# Side-chain requirements of a minibinder for a nucleotidyl transferase domain

The target was a polymerase nucleotidyl transferase domain-containing protein from Actinomycetota: MRSWLPGGDNGDVTVDLRDSRIAEVCRRYGVAELSVFGSVARGDDTDSSDVDLLYVLAPDSKLGFEIVDLRDELEKIVGRHVDLVPKSRLKWVIRDRVLAEARVLYAA

The starting design was a 92-residue minibinder: SREERERRYRELLRRLSKYVMKLSDEDFDKFMRLFDYARHQAKDFDFSDPREVREFKEEFRYLFKEAGFKIPKSEHREMAELAIDAVIVANQ

Here is the predicted structure of the unmutated complex.
């Protein structure tokens, strides 16, 4: 098989987090809010960095195994590994820092 | 100790392989996707805190159940527990 992925060696490639496909995926999975945080949000990421995404589900939405499908679809759009974190699980110690740096990508 | 954790991890993977290698192609793909997801999510947990161990176990027991692998329930339950324990051990 091929040895590289979309976006392999692209040190200057910018992740397009404003892609309209992200909003469409969020609507389909019942995501009310999606934000980027971490190194991508700060602008100090590398090609190998995960894209850290913070999410909130709509009140009527529930995800079982679909959370894995959501991660996979977002990875296809972004072209890099995605780490999904629910806002409710942010650790006490880092919560203020994460929320301060987060940039909203989608809000229902 | 580190050596003890590595031995435990290999044992868990050995036992896990017996179930995984018997899965249909569809279920094998589903397992590999879920196992990968668990490994990545694990970096957001502090497994030295027993409360976080319990939270991780509860979440992934649910996700393994919802995946609905087409194998006997006792095998499904054991495969899930082995996978979850392997992820925890690898991240402590």
């Amino acid at each position: 098989m091929r040895s590289w992925l979309p976006g392999g060696d692209n040190g200057d490639v910018t992740v397009d987090l404003r892609d309209s496909r992200i909003a469409e995926v969020c609507r389909r999975y019942g995501v009310a809010e999606l934000s980027v945080f971490g190194s991508v949000a700060r602008g100090d990421d590398t090609d190998s960095s995960d894209v850290d995404l913070l999410y909130v589900l709509a009140p009527d939405s529930k995800l079982g195994f679909e959370i894995v499908d959501l991660r996979d679809e977002l990875e296809k759009i972004v072209g890099r590994h995605v780490d999904l974190v629910p806002k409710s699980r942010l650790k006490w110690v880092i919560r203020d820092r994460v929320l301060a740096e987060a940039r909203v990508l989608y809000a229902a | 100790s580190r050596e003890e954790r590595e031995r435990r991890y290999r044992e868990l993977l050995r036992r896990l392989s017996k179930y995984v290698m018997k899965l249909s192609d569809e279920d094998f793909d589903k397992f590999m996707r879920l196992f990968d997801y668990a490994r990545h999510q694990a970096k957001d947990f502090d497994f030295s805190d027993p409360r976080e161990v319990r939270e991780f176990k509860e979440e992934f027991r649910y996700l393994f159940k919802e995946a609905g692998f087409k194998i006997p329930k006792s095998e499904h339950r054991e495969m899930a527990e082995l996978a979850i324990d392997a992820v925890i051990v690898a991240n402590q």

Binder helices 2 and 3 covered a largely nonpolar target patch formed by Gly64, Phe65, Ile67 and Val68, bordered by Asp69, Arg71 and Asp72. The site extended to the target strand spanning Asp83 to Val85, and to Asp50, Arg89 and Lys91.

All structures were computed, and each effect came from comparing predicted interfaces rather than from measurement. Each variant was made from, and judged against, the best design up to that point, termed the reference.

## The helical face over target Gly64 to Asp72

The first variant carried glutamate in place of binder Tyr37, a helix 2 residue that lay against target Ile67, Val68 and Arg71. Predicted affinity for the target worsened. No reliable binding arrangement emerged, but a short, charged side chain was probably a poor substitute for a ring covering nonpolar surface.

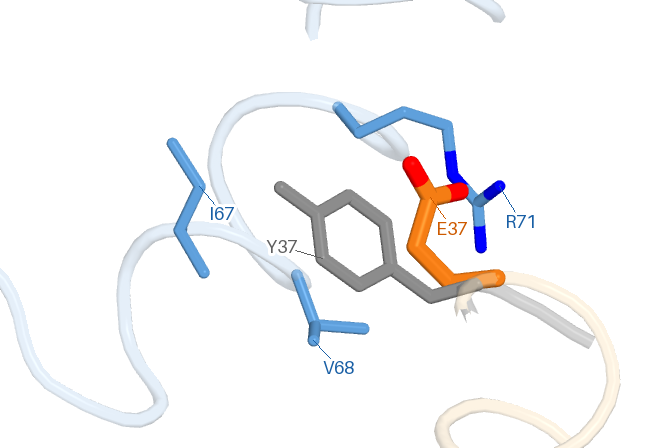
Glutamate (orange) in place of binder Tyr37 (gray), overlaid on the reference pose, with target Ile67, Val68 and Arg71 (blue). Only one of the repeated predictions is pictured each time, with dashes for its possible hydrogen bonds; the text follows the consensus of the predictions, so the two can differ.

Tyrosine in place of binder Asp46, a loop residue with no steady target contact, was paired with phenylalanine in place of Ala67, which touched target Phe65 from helix 3. The complex was predicted to form less readily, and its geometry was uncertain. A ring at position 67 may have crowded Phe65, although neither mutation was tested alone.

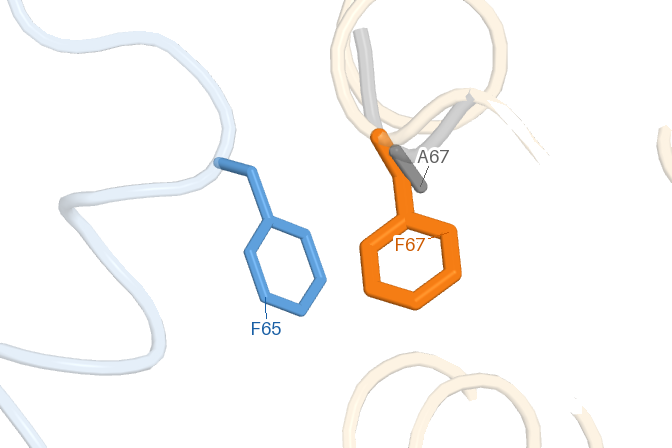
Phenylalanine in place of binder Ala67, overlaid on the reference pose, with target Phe65.

The next variant had asparagine in place of binder Asp36, which formed a salt bridge with target Arg71, and lysine in place of Tyr62, which rested on target Gly64. The pair appeared detrimental to modelled binding. The binder could not be placed with confidence, and either the loss of the acid or the new positive charge could have been responsible.

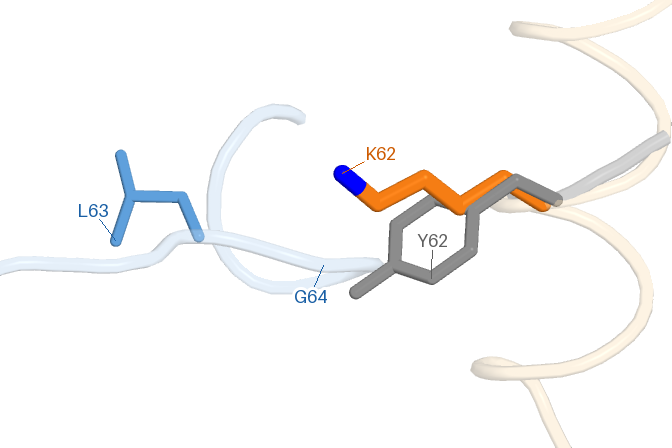
Lysine in place of binder Tyr62, overlaid on the reference pose, with target Leu63 and Gly64.

Lysine in place of binder Arg33 altered a helix 2 residue that lay against target Val68 and formed salt bridges with Asp69 and Asp72. According to the prediction, this variant bound worse than the reference. It had no dependable pose. Charge alone was apparently insufficient, perhaps because arginine's broad guanidinium group can span two carboxylates more easily than a single amine can.

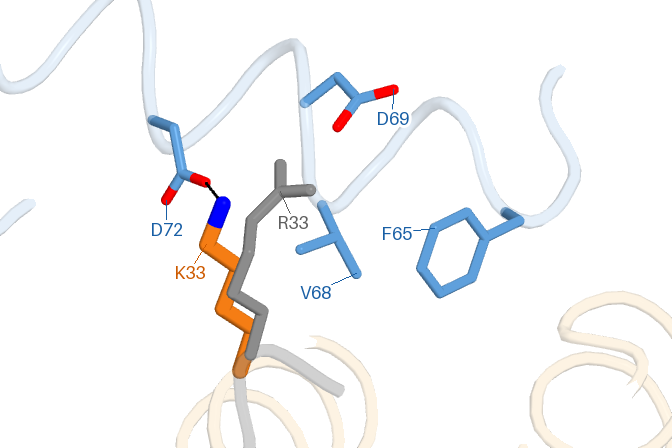
Lysine in place of binder Arg33, with target Phe65, Val68, Asp69 and Asp72.

On helix 3, serine was put in place of binder Glu66, which only grazed target Gly64 and Phe65. The predicted interface became far stronger, and this variant became the reference. Ser66 sat against Gly64 and hydrogen-bonded to the backbone of Phe65, while binder Tyr62 gained contact with target Lys62. A small hydroxyl side chain probably suited the exposed loop backbone better than a long acid did.

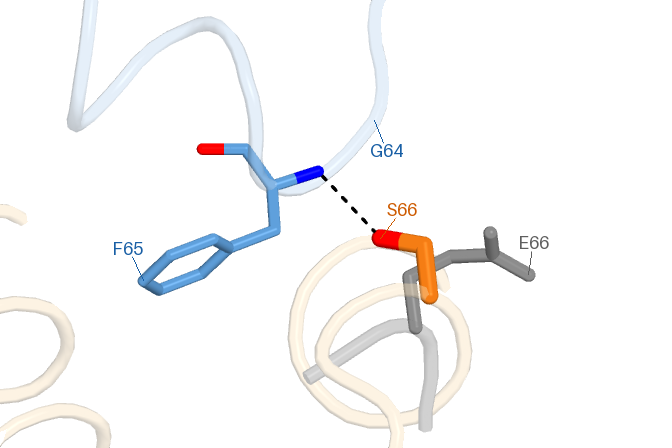
Serine in place of binder Glu66, with target Gly64 and Phe65.

## The edge near target Asp83 and the binder's outer surface

Arginine in place of binder Lys43 changed the helix 2 partner of target Asp50. Predicted affinity was about the same, and the mutation was not kept. Arg43 preserved the salt bridge, suggesting that either basic residue served here. Elsewhere, binder Glu52 exchanged its packing against target Lys91 for a salt bridge.

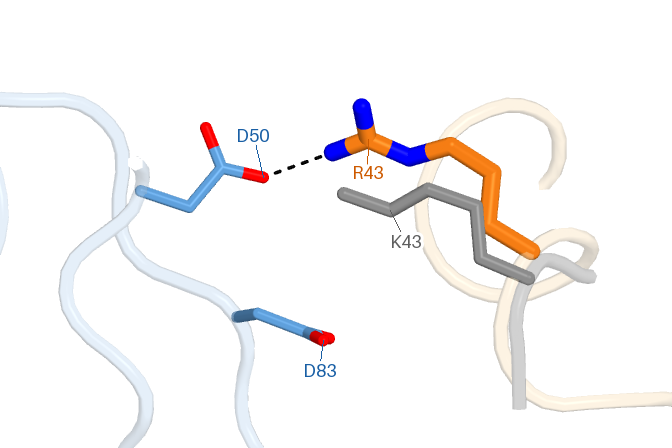
Arginine in place of binder Lys43, with target Asp50 and Asp83.

At the end of helix 2, phenylalanine was put in place of binder Asp44, which lay close to target Asp83. The complex was predicted to form more readily, and the mutation was carried forward. Phe44 lay against target Asp83 and Val85, and binder Lys43 gained a salt bridge to Asp83. The gain likely combined relief of repulsion between two acids with these new contacts.

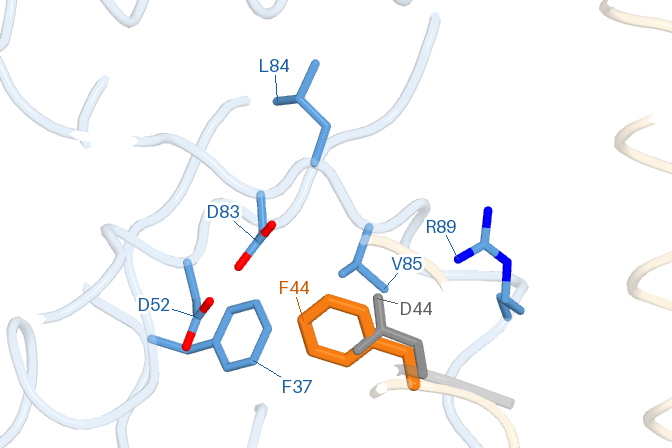
Phenylalanine in place of binder Asp44, with target Phe37, Asp52, Asp83, Leu84, Val85 and Arg89.

Glutamate in place of binder Met21 on helix 1 was combined with arginine in place of Met32 on helix 2. Neither methionine touched the target consistently. The pair appeared beneficial to predicted binding, and both mutations entered the reference. The new residues also lacked steady target contacts, so the interface offered no explanation, and their separate contributions remained unknown.

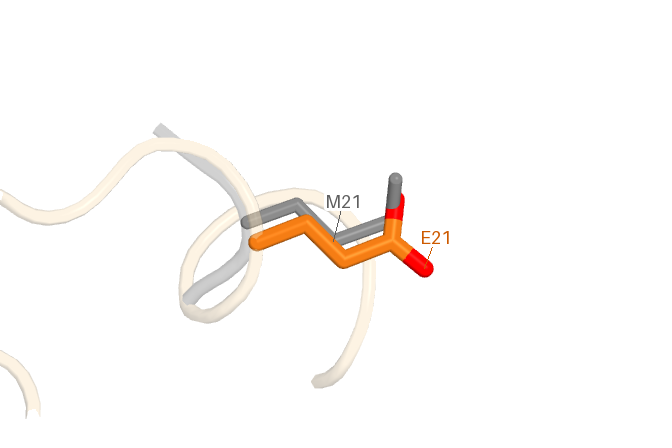
Glutamate in place of binder Met21, with no target residue near enough to be drawn.

## Helix 3 and the target loop around Gly64

Arginine was tested in place of binder Leu63, which contacted target Gly64 and Ile67. The variant was predicted to bind worse than the reference. Arg63 retained both contacts and added hydrogen bonds to the backbone of target Leu63 and Gly64, while binder Gln41 lost its hydrogen bond to target Arg89. The cost of burying a charge beside Ile67 may have outweighed the added bonds.

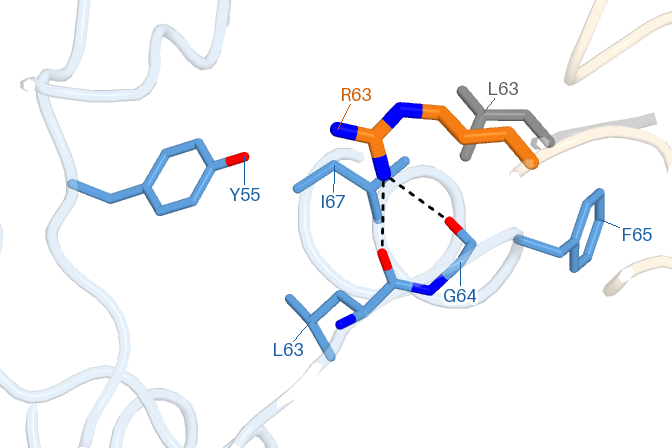
Arginine in place of binder Leu63, with target Tyr55, Leu63, Gly64, Phe65 and Ile67.

Alanine was put in place of binder Ser66, which touched target Gly64 and bonded to the backbone of Phe65. Under this mutation, the modelled interface became weaker. Ala66 only brushed Phe65, and binder Leu63 lost contact with Gly64, although binder Leu13 and Leu16 now reached target Trp4. This suggested that serine contributed through its hydroxyl and that small size alone was not enough.

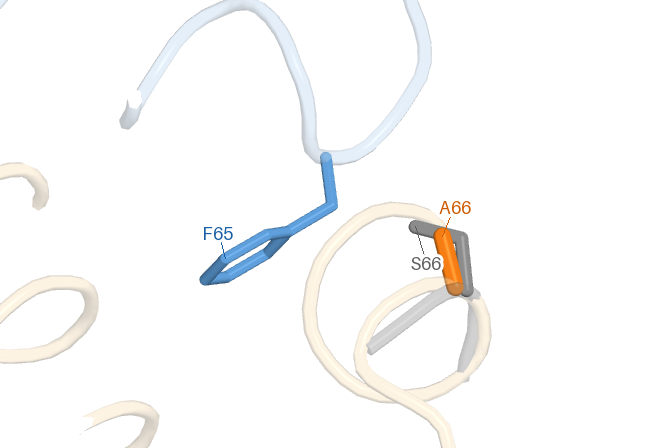
Alanine in place of binder Ser66, with the reference binder overlaid on the new pose beside target Phe65.

Another variant carried glutamate in place of binder Tyr62, whose side chain met target Lys62 and Gly64. Computed affinity was roughly maintained, and the reference was unchanged. Glu62 made no lasting target contact, implying that the tyrosine's packing contributed little.

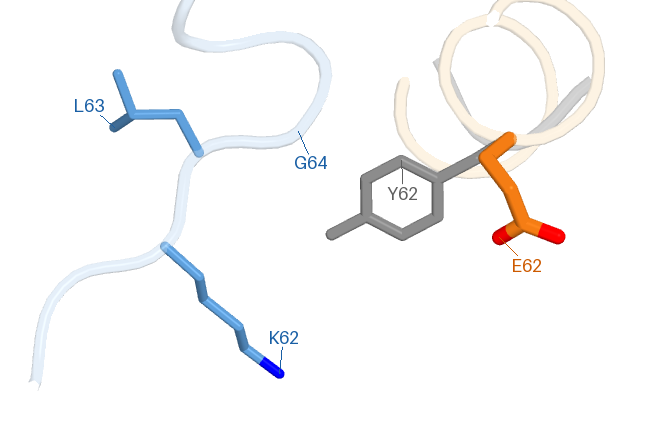
Glutamate in place of binder Tyr62, with target Lys62, Leu63 and Gly64.

Aspartate in place of binder Arg51 reversed a charge early in helix 3, at a position with no regular target partner. The complex was expected to form about as readily, and arginine was retained. Asp51 likewise had no steady partner, which probably explained the tolerance.

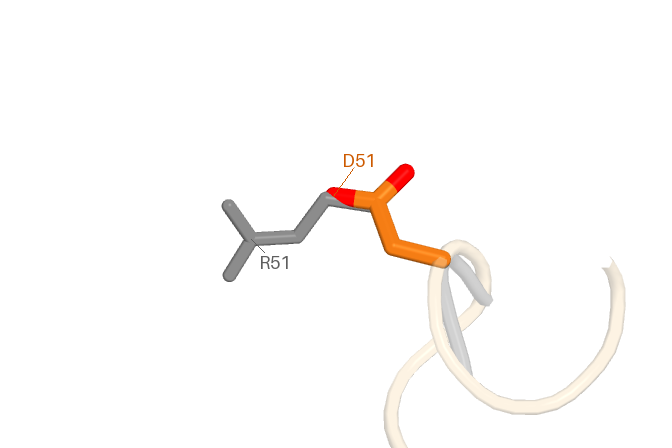
Aspartate in place of binder Arg51, with no target residue within drawing range.

## Contacts around target Phe65 and Arg71

Glutamine was put in place of binder Tyr37, the ring against target Ile67, Val68 and Arg71. The mutation appeared highly detrimental to predicted binding. Gln37 still touched Val68 and Arg71, and hydrogen-bonded to the latter, but no longer reached Ile67. Together with the glutamate variant, this pointed to a need for broad nonpolar coverage that a hydrogen bond could not replace.

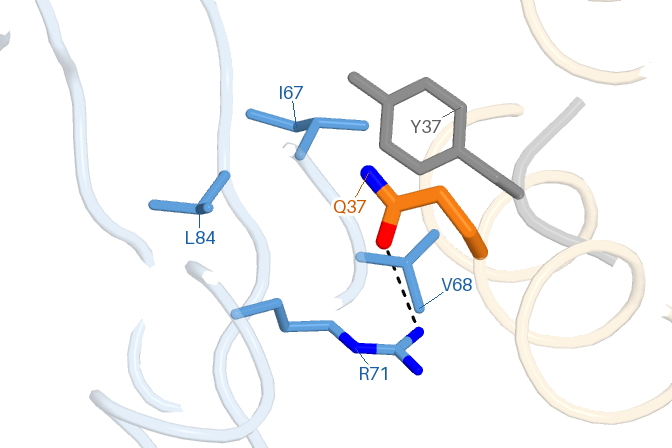
Glutamine in place of binder Tyr37, with target Ile67, Val68, Arg71 and Leu84.

Glutamine was also introduced in place of both binder Ser66 and Ala67, which together met target Gly64 and Phe65. In the prediction, this variant bound far worse than the reference. The glutamines kept those contacts, including the backbone hydrogen bond, but binder Lys30, Tyr62 and Leu63 lost their contacts with target Phe65, Gly64 and Ile67, respectively. New contacts arose at target Trp4 and Leu5. One or both longer side chains may have displaced the binder.

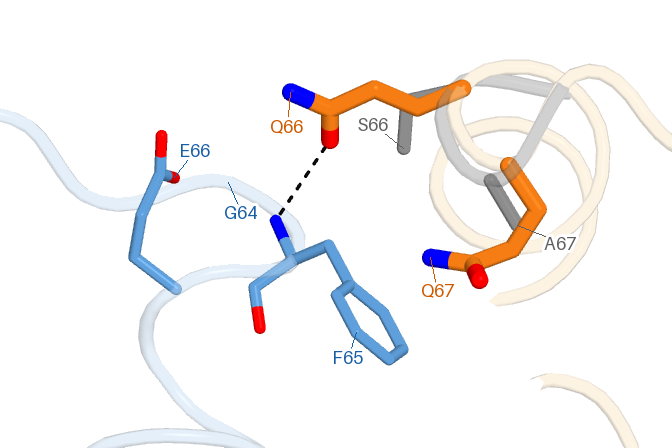
Glutamines in place of binder Ser66 and Ala67, with the reference binder overlaid on the new pose beside target Gly64, Phe65 and Glu66.

Isoleucine in place of binder Leu34 changed a helix 2 residue that rested against target Phe65. The computed interface became weaker. Ile34 still touched Phe65, so the contacts did not explain the result. Branching nearer the backbone may have suited the helix or the local fit less well.

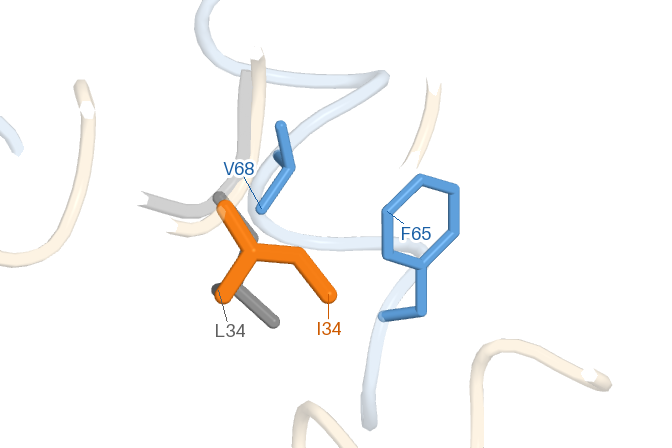
Isoleucine in place of binder Leu34, with target Phe65 and Val68.

Proline was put in place of binder Asp36, the salt-bridge partner of target Arg71. The complex was predicted to form far less readily. Pro36 lost that bridge and only skimmed target Trp4, which binder Leu13, Leu16 and Val20 now contacted. Binder Lys43 also parted from target Asp50, and Phe44 from target Asp83. Proline lacks a backbone amide hydrogen and probably distorted helix 2, spreading the effect beyond the lost charge.

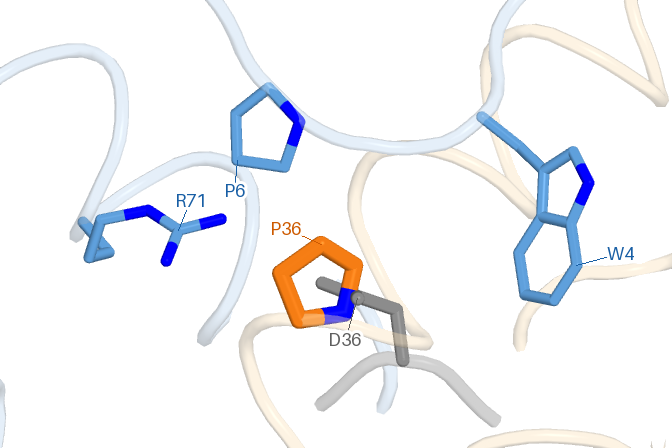
Proline in place of binder Asp36, with target Trp4, Pro6 and Arg71.

## The interface as a whole

The best design carried serine in place of Glu66, phenylalanine in place of Asp44, glutamate in place of Met21 and arginine in place of Met32. Its interface was confidently modelled, and its predicted binding was far better than that of the starting design.

Its sequence was: SREERERRYRELLRRLSKYVEKLSDEDFDKFRRLFDYARHQAKFFDFSDPREVREFKEEFRYLFKSAGFKIPKSEHREMAELAIDAVIVANQ

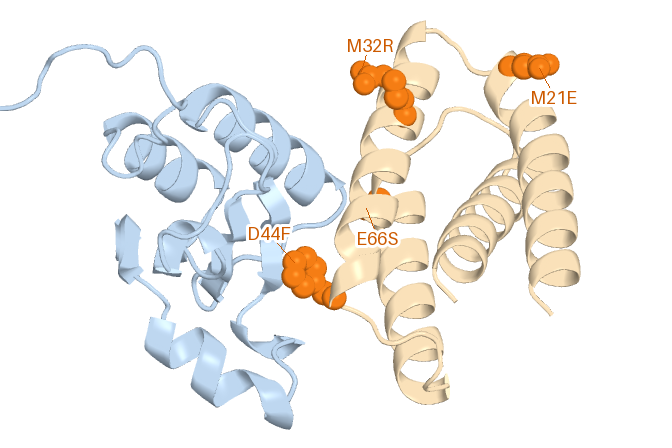
The final complex, with the target in pale blue, the binder in pale orange and side chains that differ from the start as orange spheres.

The predictions favored a binder that covered the target's nonpolar patch with an aromatic ring at position 37 and leucines at 34 and 63. They favored serine at 66 to bond with the target backbone, probably with a small neighbor at 67. At the edges, they favored arginine at 33 against target Asp69 and Asp72, and phenylalanine over an acid at 44, beside target Asp83 and Val85. Lysine or arginine served at 43. Aspartate at 36 paired with target Arg71, although the value of its charge was never isolated. Binder Glu21 and Arg32 were favored as a pair, while positions 51 and 62 each tolerated an acid.

The predictions disfavored glutamate or glutamine at 37, arginine at 63, proline within helix 2 and, less certainly, added bulk at 66 and 67. Even conservative mutations at 33 and 34 lowered predicted binding, and extra hydrogen bonds did not compensate for placing polar side chains on the nonpolar patch.